# Nanobody mutations at a thioredoxin interface

The target is thioredoxin from Conidiobolus coronatus.

Target sequence: MIHEVTSEKEFNQTLQENETVIYDFSAEWCGPCRYIEPVVMELSEAYTDVKVYKLDVDKVSSVAESQRIRAMPTLKLYKNGQPVHEVIGPDQKAIENLFHN

Starting nanobody, numbered sequentially along the chain: QVQLQESGGGLVQAGGSLRLSCAASGNIFGINIFGWYRQAPGKERELVASIISEGNTIYADSVKGRFTISRDNAKNTVYLQMNSLKPEDTAVYYCAATREYLTRRARSNPDLYEYWGQGTQVTVSS

Backbone model:
Amino acid sequence: MIHEVTSEKEFNQTLQENETVIYDFSAEWCGPCRYIEPVVMELSEAYTDVKVYKLDVDKVSSVAESQRIRAMPTLKLYKNGQPVHEVIGPDQKAIENLFHN
Amino acid sequence: QVQLQESGGGLVQAGGSLRLSCAASGNIFGINIFGWYRQAPGKERELVASIISEGNTIYADSVKGRFTISRDNAKNTVYLQMNSLKPEDTAVYYCAATREYLTRRARSNPDLYEYWGQGTQVTVSS
């Protein structure tokens, strides 16, 4: 089960505490977001050095704004608190490649 | 390819009503968001309303309560019902669409819409 981050404070803490983080930015009304969840869960279990979180762009809009999220799903890779790569849309192959970085 | 064709524009007196239609054709599978934009002379295009599905709509403040966006998936058509029209509603109205699931804020950015109709003129006289 991927942990849902529900505040900006928590978002910042996850980036400070972990070297490699992937965020799954989503919304409740986003069908493609639900479609890729099993794939993201499976990858998170296979790549245990990558901490995976999810965030609802409607519930934590301040983070969605600061991270410049325009469409869902968006998966962003952070290394040492800095955004490095992102995948916009439900492209499973691109998402898998995100975990290899 | 996707084609969008607007219809239903025209001249109407203030307080009147019009219904705009946007017929979508071509490879329309996977289009998730439709929007109605308008552009008055000398002004930028602005979002009027957008729809993903029934119950997932947004409206510009200037039209809220007067305009209603709806979608008929069987006909691949999006409608804009415009009531209580005012002279400031005078503009060319454009239908727009995209395959991306845009955030609510991003729906107001016309650069993020992939497909556009030719536009239909709405003129509201006093």
């Amino acid at each position: 089960m991927i942990h849902e981050v529900t505040s900006e404070k928590e978002f910042n803490q996850t980036l400070q505490e972990n070297e490699t983080v992937i965020y799954d930015f989503s919304a409740e009304w986003c069908g493609p977001c639900r479609y890729i969840e099993p794939v993201v869960m499976e990858l998170s279990e296979a790549y245990t050095d990558v901490k995976v979180y999810k965030l609802d762009v409607d519930k934590v809009s301040s983070v969605a704004e600061s991270q410049r999220i325009r469409a869902m799903p968006t998966l962003k890779l952070y290394k040492n608190g800095q955004p490095v790569h992102e995948v916009i849309g439900p492209d499973q192959k691109a998402i898998e490649n995100l975990f290899h970085n | 390819q996707v084609q969008l064709q607007e219809s239903g524009g025209g001249l109407v007196q203030a307080g009147g009503s019009l219904r705009l239609s946007c017929a979508a054709s071509g490879n329309i599978f996977g289009i998730n968001i439709f929007g109605w934009y308008r552009q008055a002379p000398g002004k930028e295009r602005e979002l009027v309303a957008s729809i993903i599905s029934e119950g997932n709509t947004i409206y510009a403040d200037s039209v809220k309560g007067r305009f209603t966006i709806s979608r008929d998936n069987a006909k691949n058509t999006v409608y804009l019902q415009m009531n209580s029209l005012k002279p400031e509603d005078t503009a060319v109205y454009y239908c727009a669409a995209t395959r991306e699931y845009l955030t609510r804020r991003a729906r107001s950015n016309p650069d993020l819409y992939e497909y556009w109709g030719q536009g239909t003129q709405v003129t509201v006289s006093s």

All structures and effects on binding described here, however plausible, are computed predictions and have not been measured.

## The CDR3 loop

In design 1, the binder mutations L102E and R104K together are predicted to weaken binding greatly. In the starting design, L102 grazes target W29, R70, A71 and M72, while R104 forms a salt bridge with target D58. The variant cannot be placed reliably on the target. Lysine keeps the positive charge but has less reach than arginine, and glutamate puts a charge where a hydrophobic side chain was. Either could contribute, and neither is kept.

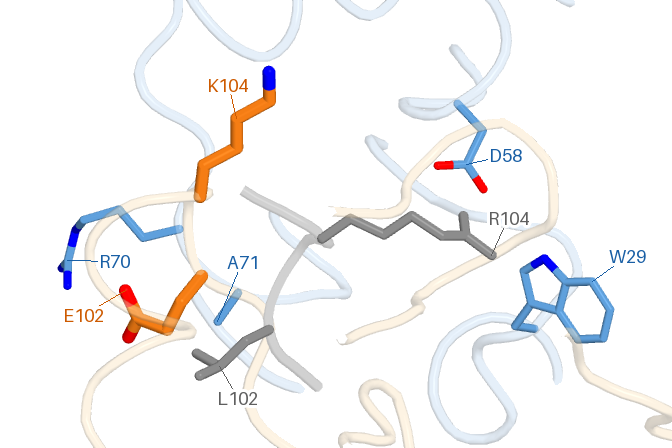
L102E and R104K near target W29, D58, R70 and A71, with old side chains in gray, new ones in orange and target residues in blue. Here and below, any dashes link polar atoms that lie close in one sampled model; the discussion ignores those that don't recur across predictions.

Once E100D and L102V are introduced in design 2, the nanobody is predicted to become a much weaker binder. Binder E100 normally forms a salt bridge with target R70 and rests against A71. Both mutations shorten a side chain while keeping its chemical character, yet no dependable binding mode emerges. Their effects cannot be separated, and the starting design stands.

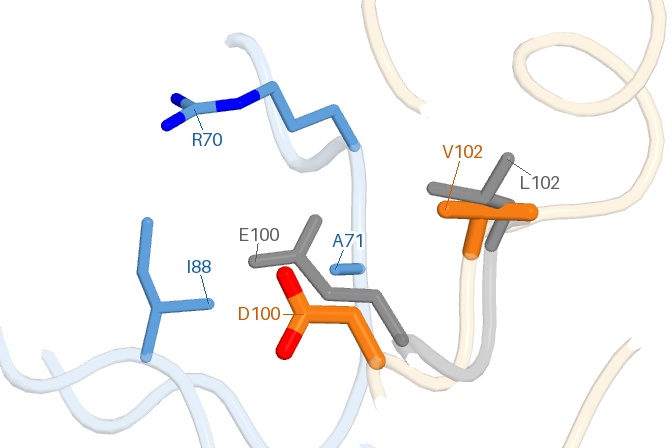
L102V and E100D with target R70, A71 and I88.

Design 3 examines R104F with R107G. Predicted binding is sharply diminished, and the position of the binder becomes uncertain. Phenylalanine cannot reproduce the salt bridge from R104 to target D58. Glycine removes a side chain that only brushes target W29, and may also loosen the loop. Both mutations are discarded.

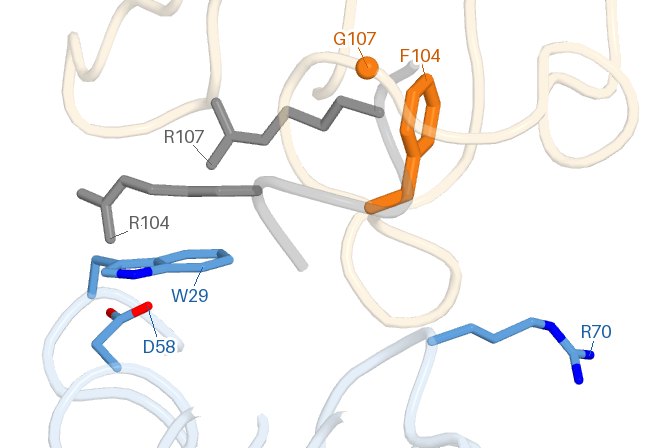
R104F and R107G, laid onto the earlier design's pose, with target W29, D58 and R70.

## CDR2 and target W29

The predicted affinity of design 4, N56Y, appears about the same as that of the best design so far. Asparagine and tyrosine at this CDR2 position both lie against target W29. An aromatic ring might seem a natural partner for tryptophan, but it reaches no further target residue and brings no evident advantage. N56 stays.

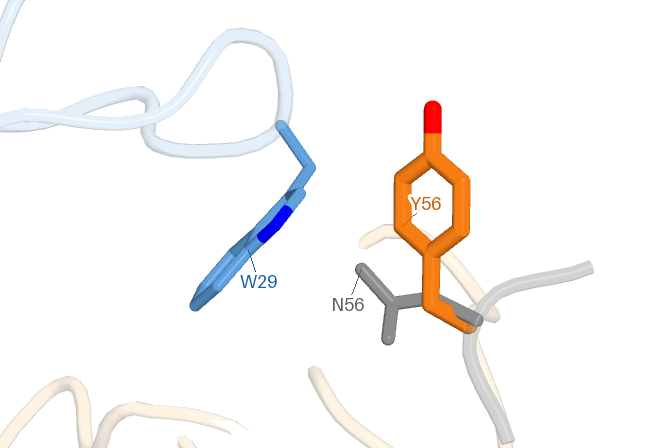
N56Y beside target W29.

Where I52L is made, in design 5, computed affinity is essentially preserved. This second CDR2 position also presses against target W29, before and after the mutation. Leucine is as large as isoleucine and similarly hydrophobic, so moving the branch point seems to matter little. The mutation is not adopted.

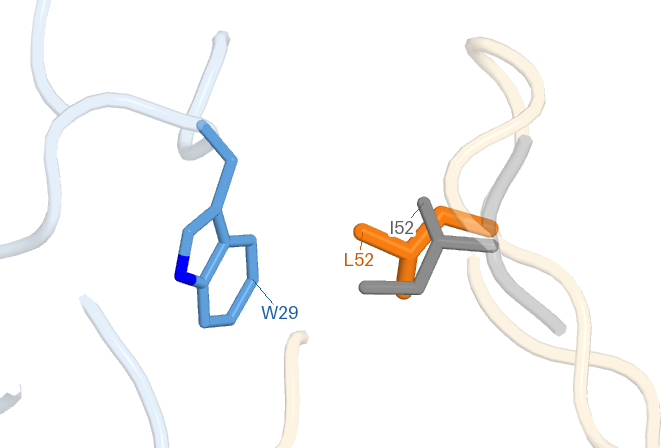
I52L beside target W29.

## CDR3 and the neighboring loops

In design 6, L102P is predicted to weaken binding severely. Leucine makes only glancing contact with target W29, R70, A71 and M72, yet this mutation alone leaves the complex without a reliable pose. Position 102 lies between binder Y101 and T103, whose backbones hydrogen-bond to the backbones of target M72 and R70, respectively. Since every substitution here so far accompanies a large predicted loss, leucine may help shape this segment. Proline, which restricts the backbone and lacks an amide hydrogen, could be especially disruptive. L102 is retained.

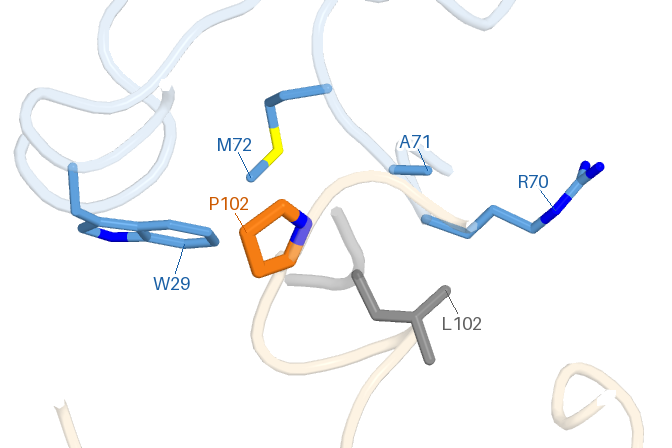
L102P, laid onto the earlier design's pose, with target W29, R70, A71 and M72.

Once I52V is introduced in design 7, the nanobody becomes a tighter binder in the model. Valine keeps the contact with target W29 despite having one carbon fewer, and binder Y101 gains packing against target M72. The smaller side chain may let the loops settle more closely than isoleucine or leucine allows. This becomes the best design so far.

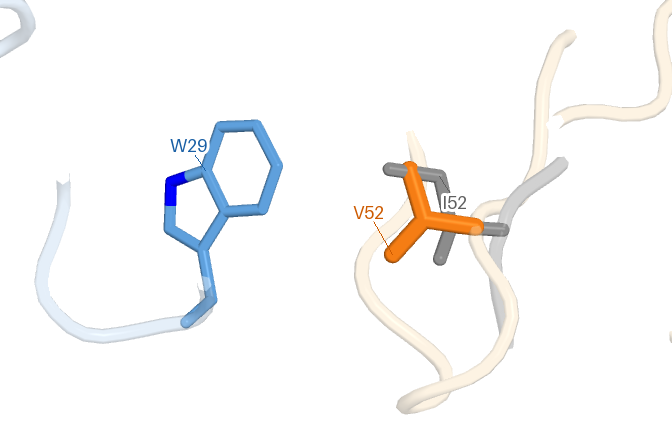
I52V beside target W29.

Design 8 examines N56D on the V52 background. Predicted binding is enhanced by it. Aspartate has nearly the shape of asparagine and sits against target W29 just as asparagine does. The added negative charge finds no salt-bridge partner on the target, so the contacts leave the gain unexplained. D56 is carried forward with V52.

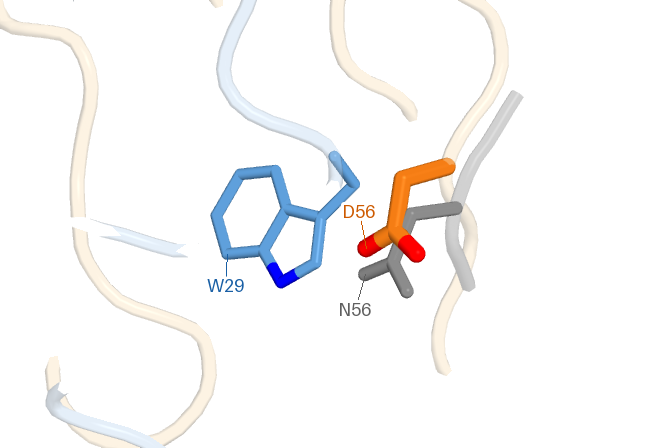
N56D beside target W29.

The modelled affinity of design 9, E54A, is lower than that of the best design so far. Glutamate at this CDR2 position lies against target G31, at the start of a helix, whereas alanine merely grazes W29. Glycine leaves its backbone exposed, and alanine is probably too short to reach it. Exposed amide groups at the start of a helix also tend to suit an acidic neighbor. E54 is kept.

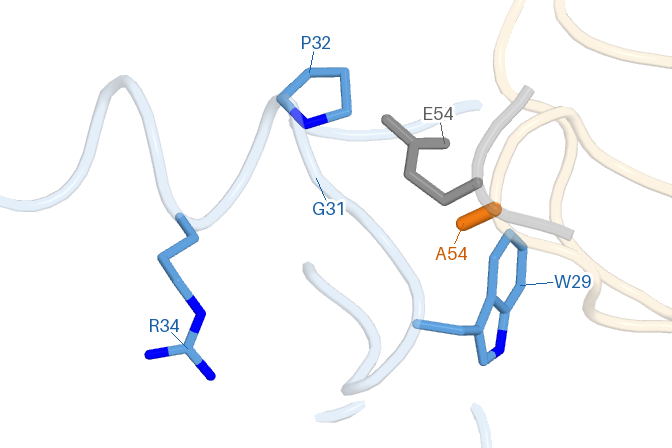
E54A with target W29, G31, P32 and R34.

Where I33V and I58V are made together, in design 10, predicted affinity climbs. Binder position 33 is in CDR1 and position 58 in CDR2, and neither touches the target consistently as isoleucine or as valine. Any benefit is presumably indirect, perhaps through the way the loops sit on the nanobody, and cannot be assigned to either mutation. Both enter the best design so far.

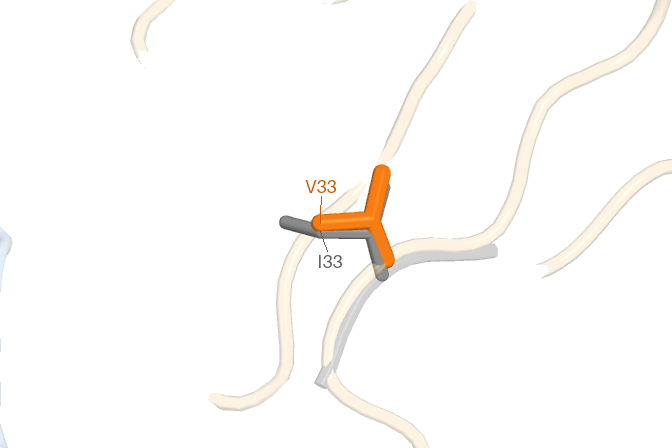
I33V, with no target residue close enough to be drawn.

In design 11, E54D has no clear effect on predicted binding. Where glutamate packs against target G31, the shorter aspartate hydrogen-bonds to that residue's backbone. The two acids thus engage the same spot in different ways, which suggests that reaching G31 matters more than exact side-chain length. With nothing gained, E54 remains.

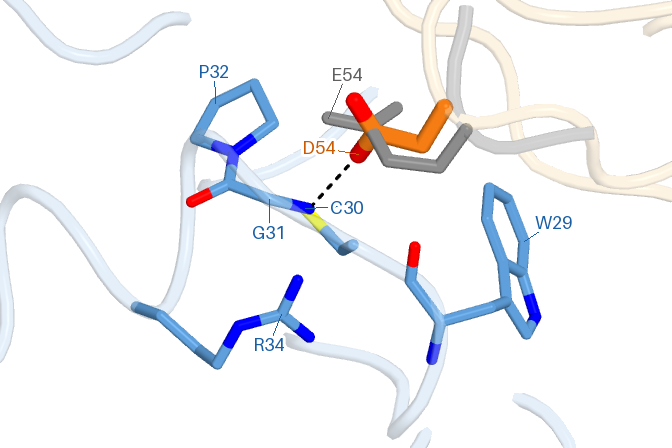
E54D with target W29, C30, G31, P32 and R34.

Once E54A and L112M are introduced in design 12, the nanobody is expected to be a weaker binder. Alanine again gives up target G31 for a light touch on W29. In CDR3, methionine at 112 lies against target R70 as leucine does, and binder R105 picks up packing against target E65. Because E54A alone is unfavorable in design 9, it could account for the decline, leaving the effect of L112M uncertain. Neither is kept.

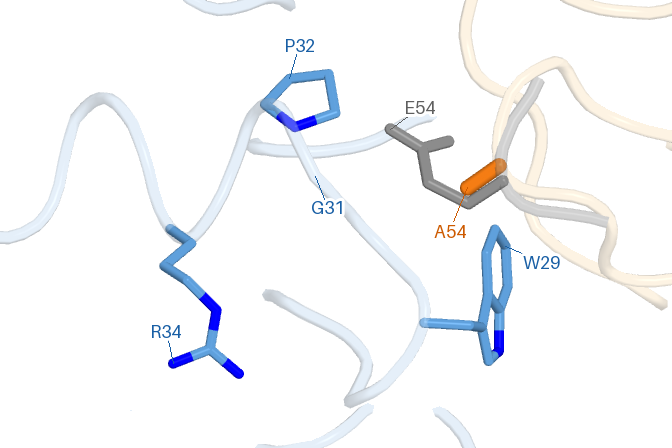
E54A with target W29, G31, P32 and R34.

## The contacts around target W29, M72 and R70

Design 13 examines two CDR3 mutations, Y101M and N109T. Computed binding is enhanced by the pair. In the best design so far, Y101 packs against target W29, C30 and P32, hydrogen-bonds to the backbone of W29, and pairs its own backbone with that of M72. Methionine gives up the bond to W29 but keeps the rest, and also packs against M72. A flexible, nonpolar side chain plausibly fits this hydrophobic patch well.

Binder position 109 has no lasting target contact before or after. That makes M101 the more obvious explanation, but the two mutations are not tested apart. Both are carried forward.

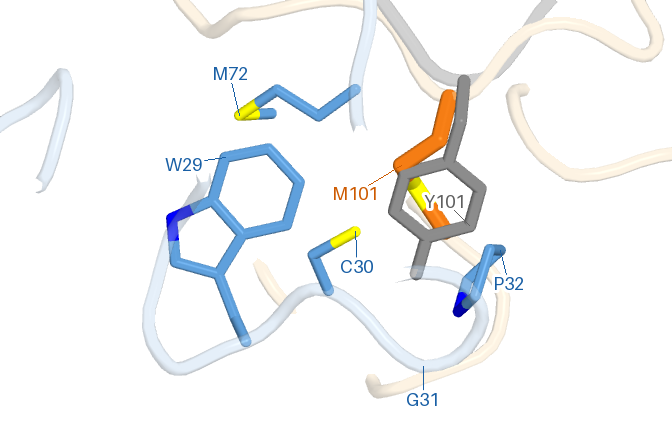
Y101M with target W29, C30, G31, P32 and M72.

The predicted affinity of design 14, E100L, seems much the same as that of the best design so far. Leucine keeps the contact with target A71 but cannot form the salt bridge with R70. That bridge therefore appears dispensable here, perhaps because nonpolar packing compensates or because an exposed ion pair gains little over contact with water. E100 stays in place.

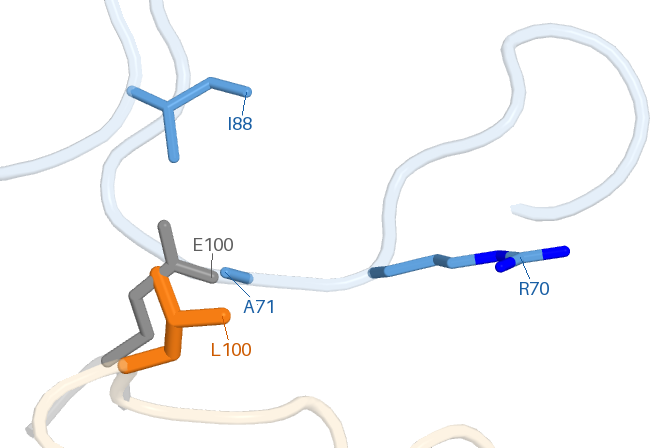
E100L with target R70, A71 and I88.

Where D56L and M101I are made, in design 15, modelled affinity falls steeply. Leucine at 56 still lies against target W29. Isoleucine at 101 keeps W29, P32 and the backbone hydrogen bond to M72, but no longer packs against C30 or M72. Binder R104 also loses the packing on W29 that it has in the best design so far. Branching close to the backbone may keep isoleucine from reaching as far into the patch as methionine or tyrosine, although losing D56 could matter too. Both mutations are dropped.

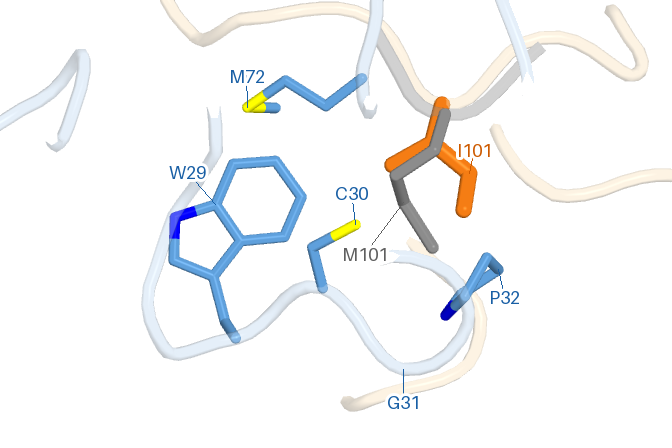
M101I with target W29, C30, G31, P32 and M72.

In design 16, N32I and L102R together are predicted to weaken binding substantially. Binder position 32, in CDR1, only skims target P32 with either side chain, and R102 makes the same faint contacts as leucine. The salt bridge between binder E100 and target R70 disappears, but design 14 suggests that this alone would not explain so large a loss. The result fits a structural role for L102, though N32I may share responsibility. Neither is adopted.

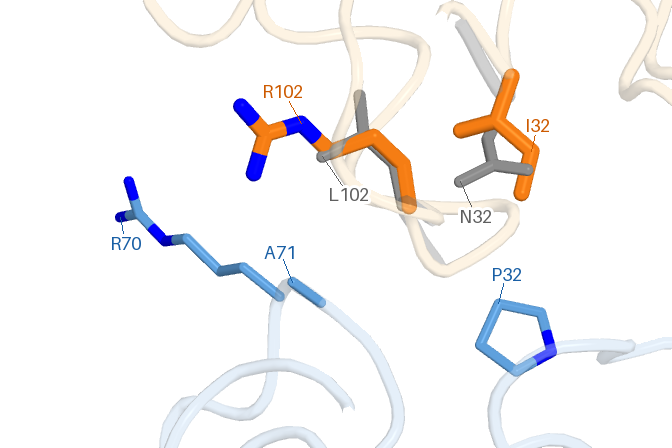
L102R and N32I with target P32, R70 and A71.

Once D56G is introduced in design 17, the nanobody is predicted to become a weaker binder. Aspartate rests against target W29, while glycine, having no side chain, scarcely meets it. Lost packing and a more flexible CDR2 are both plausible causes. Bulk alone does not seem to be the requirement, since tyrosine is no better than asparagine in design 4. D56 is retained.

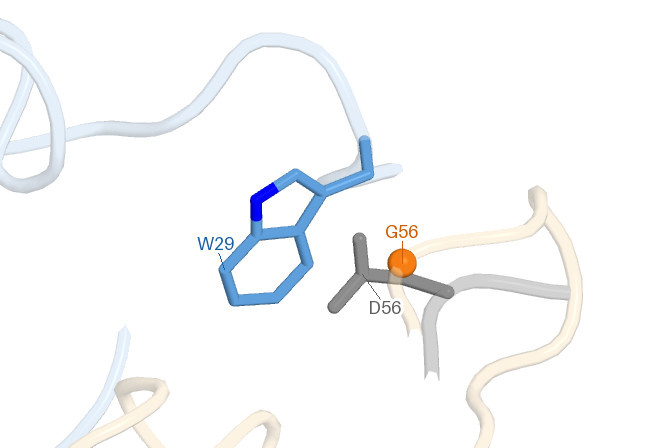
D56G beside target W29.

Design 18 examines D56H with R107G. Predicted binding is greatly diminished. Histidine maintains contact with target W29, but glycine at 107 loses the slight touch that arginine makes there. Binder R104 also stops packing against W29, while binder T103 gains contact with target V57, suggesting that CDR3 shifts. R107G appears in design 3 as well, but never alone, so its share of the loss is unknown. Both mutations are set aside.

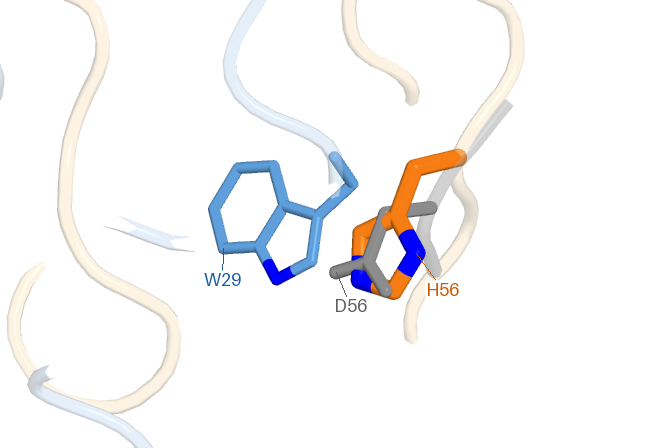
D56H beside target W29.

The computed affinity of design 19, R104S, is lower than that of the best design so far. Arginine serves two purposes here, packing against target W29 and forming a salt bridge with target D58. Serine is short and uncharged, and makes only marginal contact with either. The combination of reach and positive charge probably suits arginine to this position, and R104 is kept.

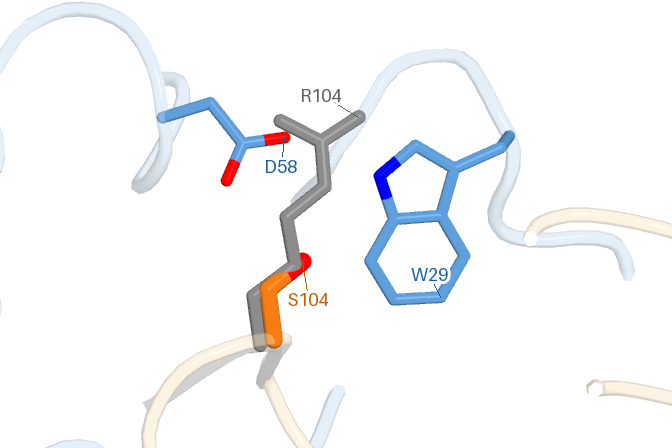
R104S with target W29 and D58.

## The complete interface

The best design overall is design 13, which carries I33V, I52V, N56D, I58V, Y101M and N109T. It is predicted to bind far better than the starting nanobody, and its interface is modelled with confidence.

Final sequence: QVQLQESGGGLVQAGGSLRLSCAASGNIFGINVFGWYRQAPGKERELVASIVSEGDTVYADSVKGRFTISRDNAKNTVYLQMNSLKPEDTAVYYCAATREMLTRRARSTPDLYEYWGQGTQVTVSS

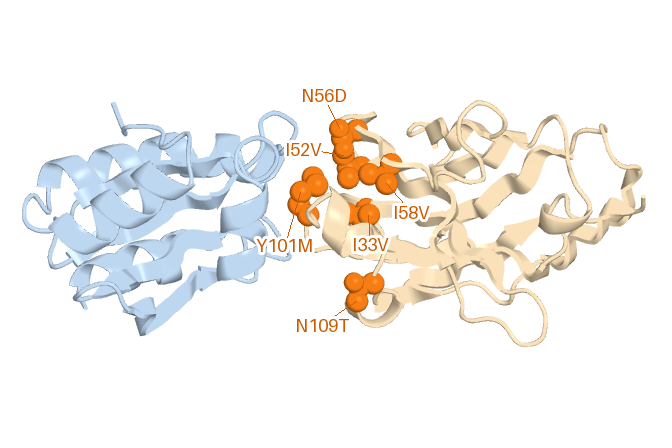
The final complex, with the target in pale blue, the binder in pale orange and side chains that differ from the start as orange spheres.

The predictions favor a binder that surrounds target W29 and pairs its CDR3 backbone with target R70 and M72, through binder T103 and M101. Position 101 appears to suit a flexible hydrophobic side chain that covers target W29, C30, P32 and M72. Arginine at 104 links target W29 and D58. Binder R105 forms a salt bridge with target E65, and A106 and L112 lie against target R70, although none of these three is varied alone. Position 100 accepts either glutamate or leucine against target A71.

In CDR2, the predictions favor a small hydrophobic valine at 52 and aspartate at 56, both against target W29, and an acidic side chain at 54 that reaches target G31. The paired valines at binder positions 33 and 58 are also favored, despite making no steady target contact.

The predictions argue against cutting binder positions 54, 56 or 104 down to very small residues, and against replacing L102, particularly with proline, even though leucine hardly touches the target. Isoleucine at 101, leucine or histidine at 56, and glycine at 107 also warrant caution, with the reservation that each is seen only alongside another mutation.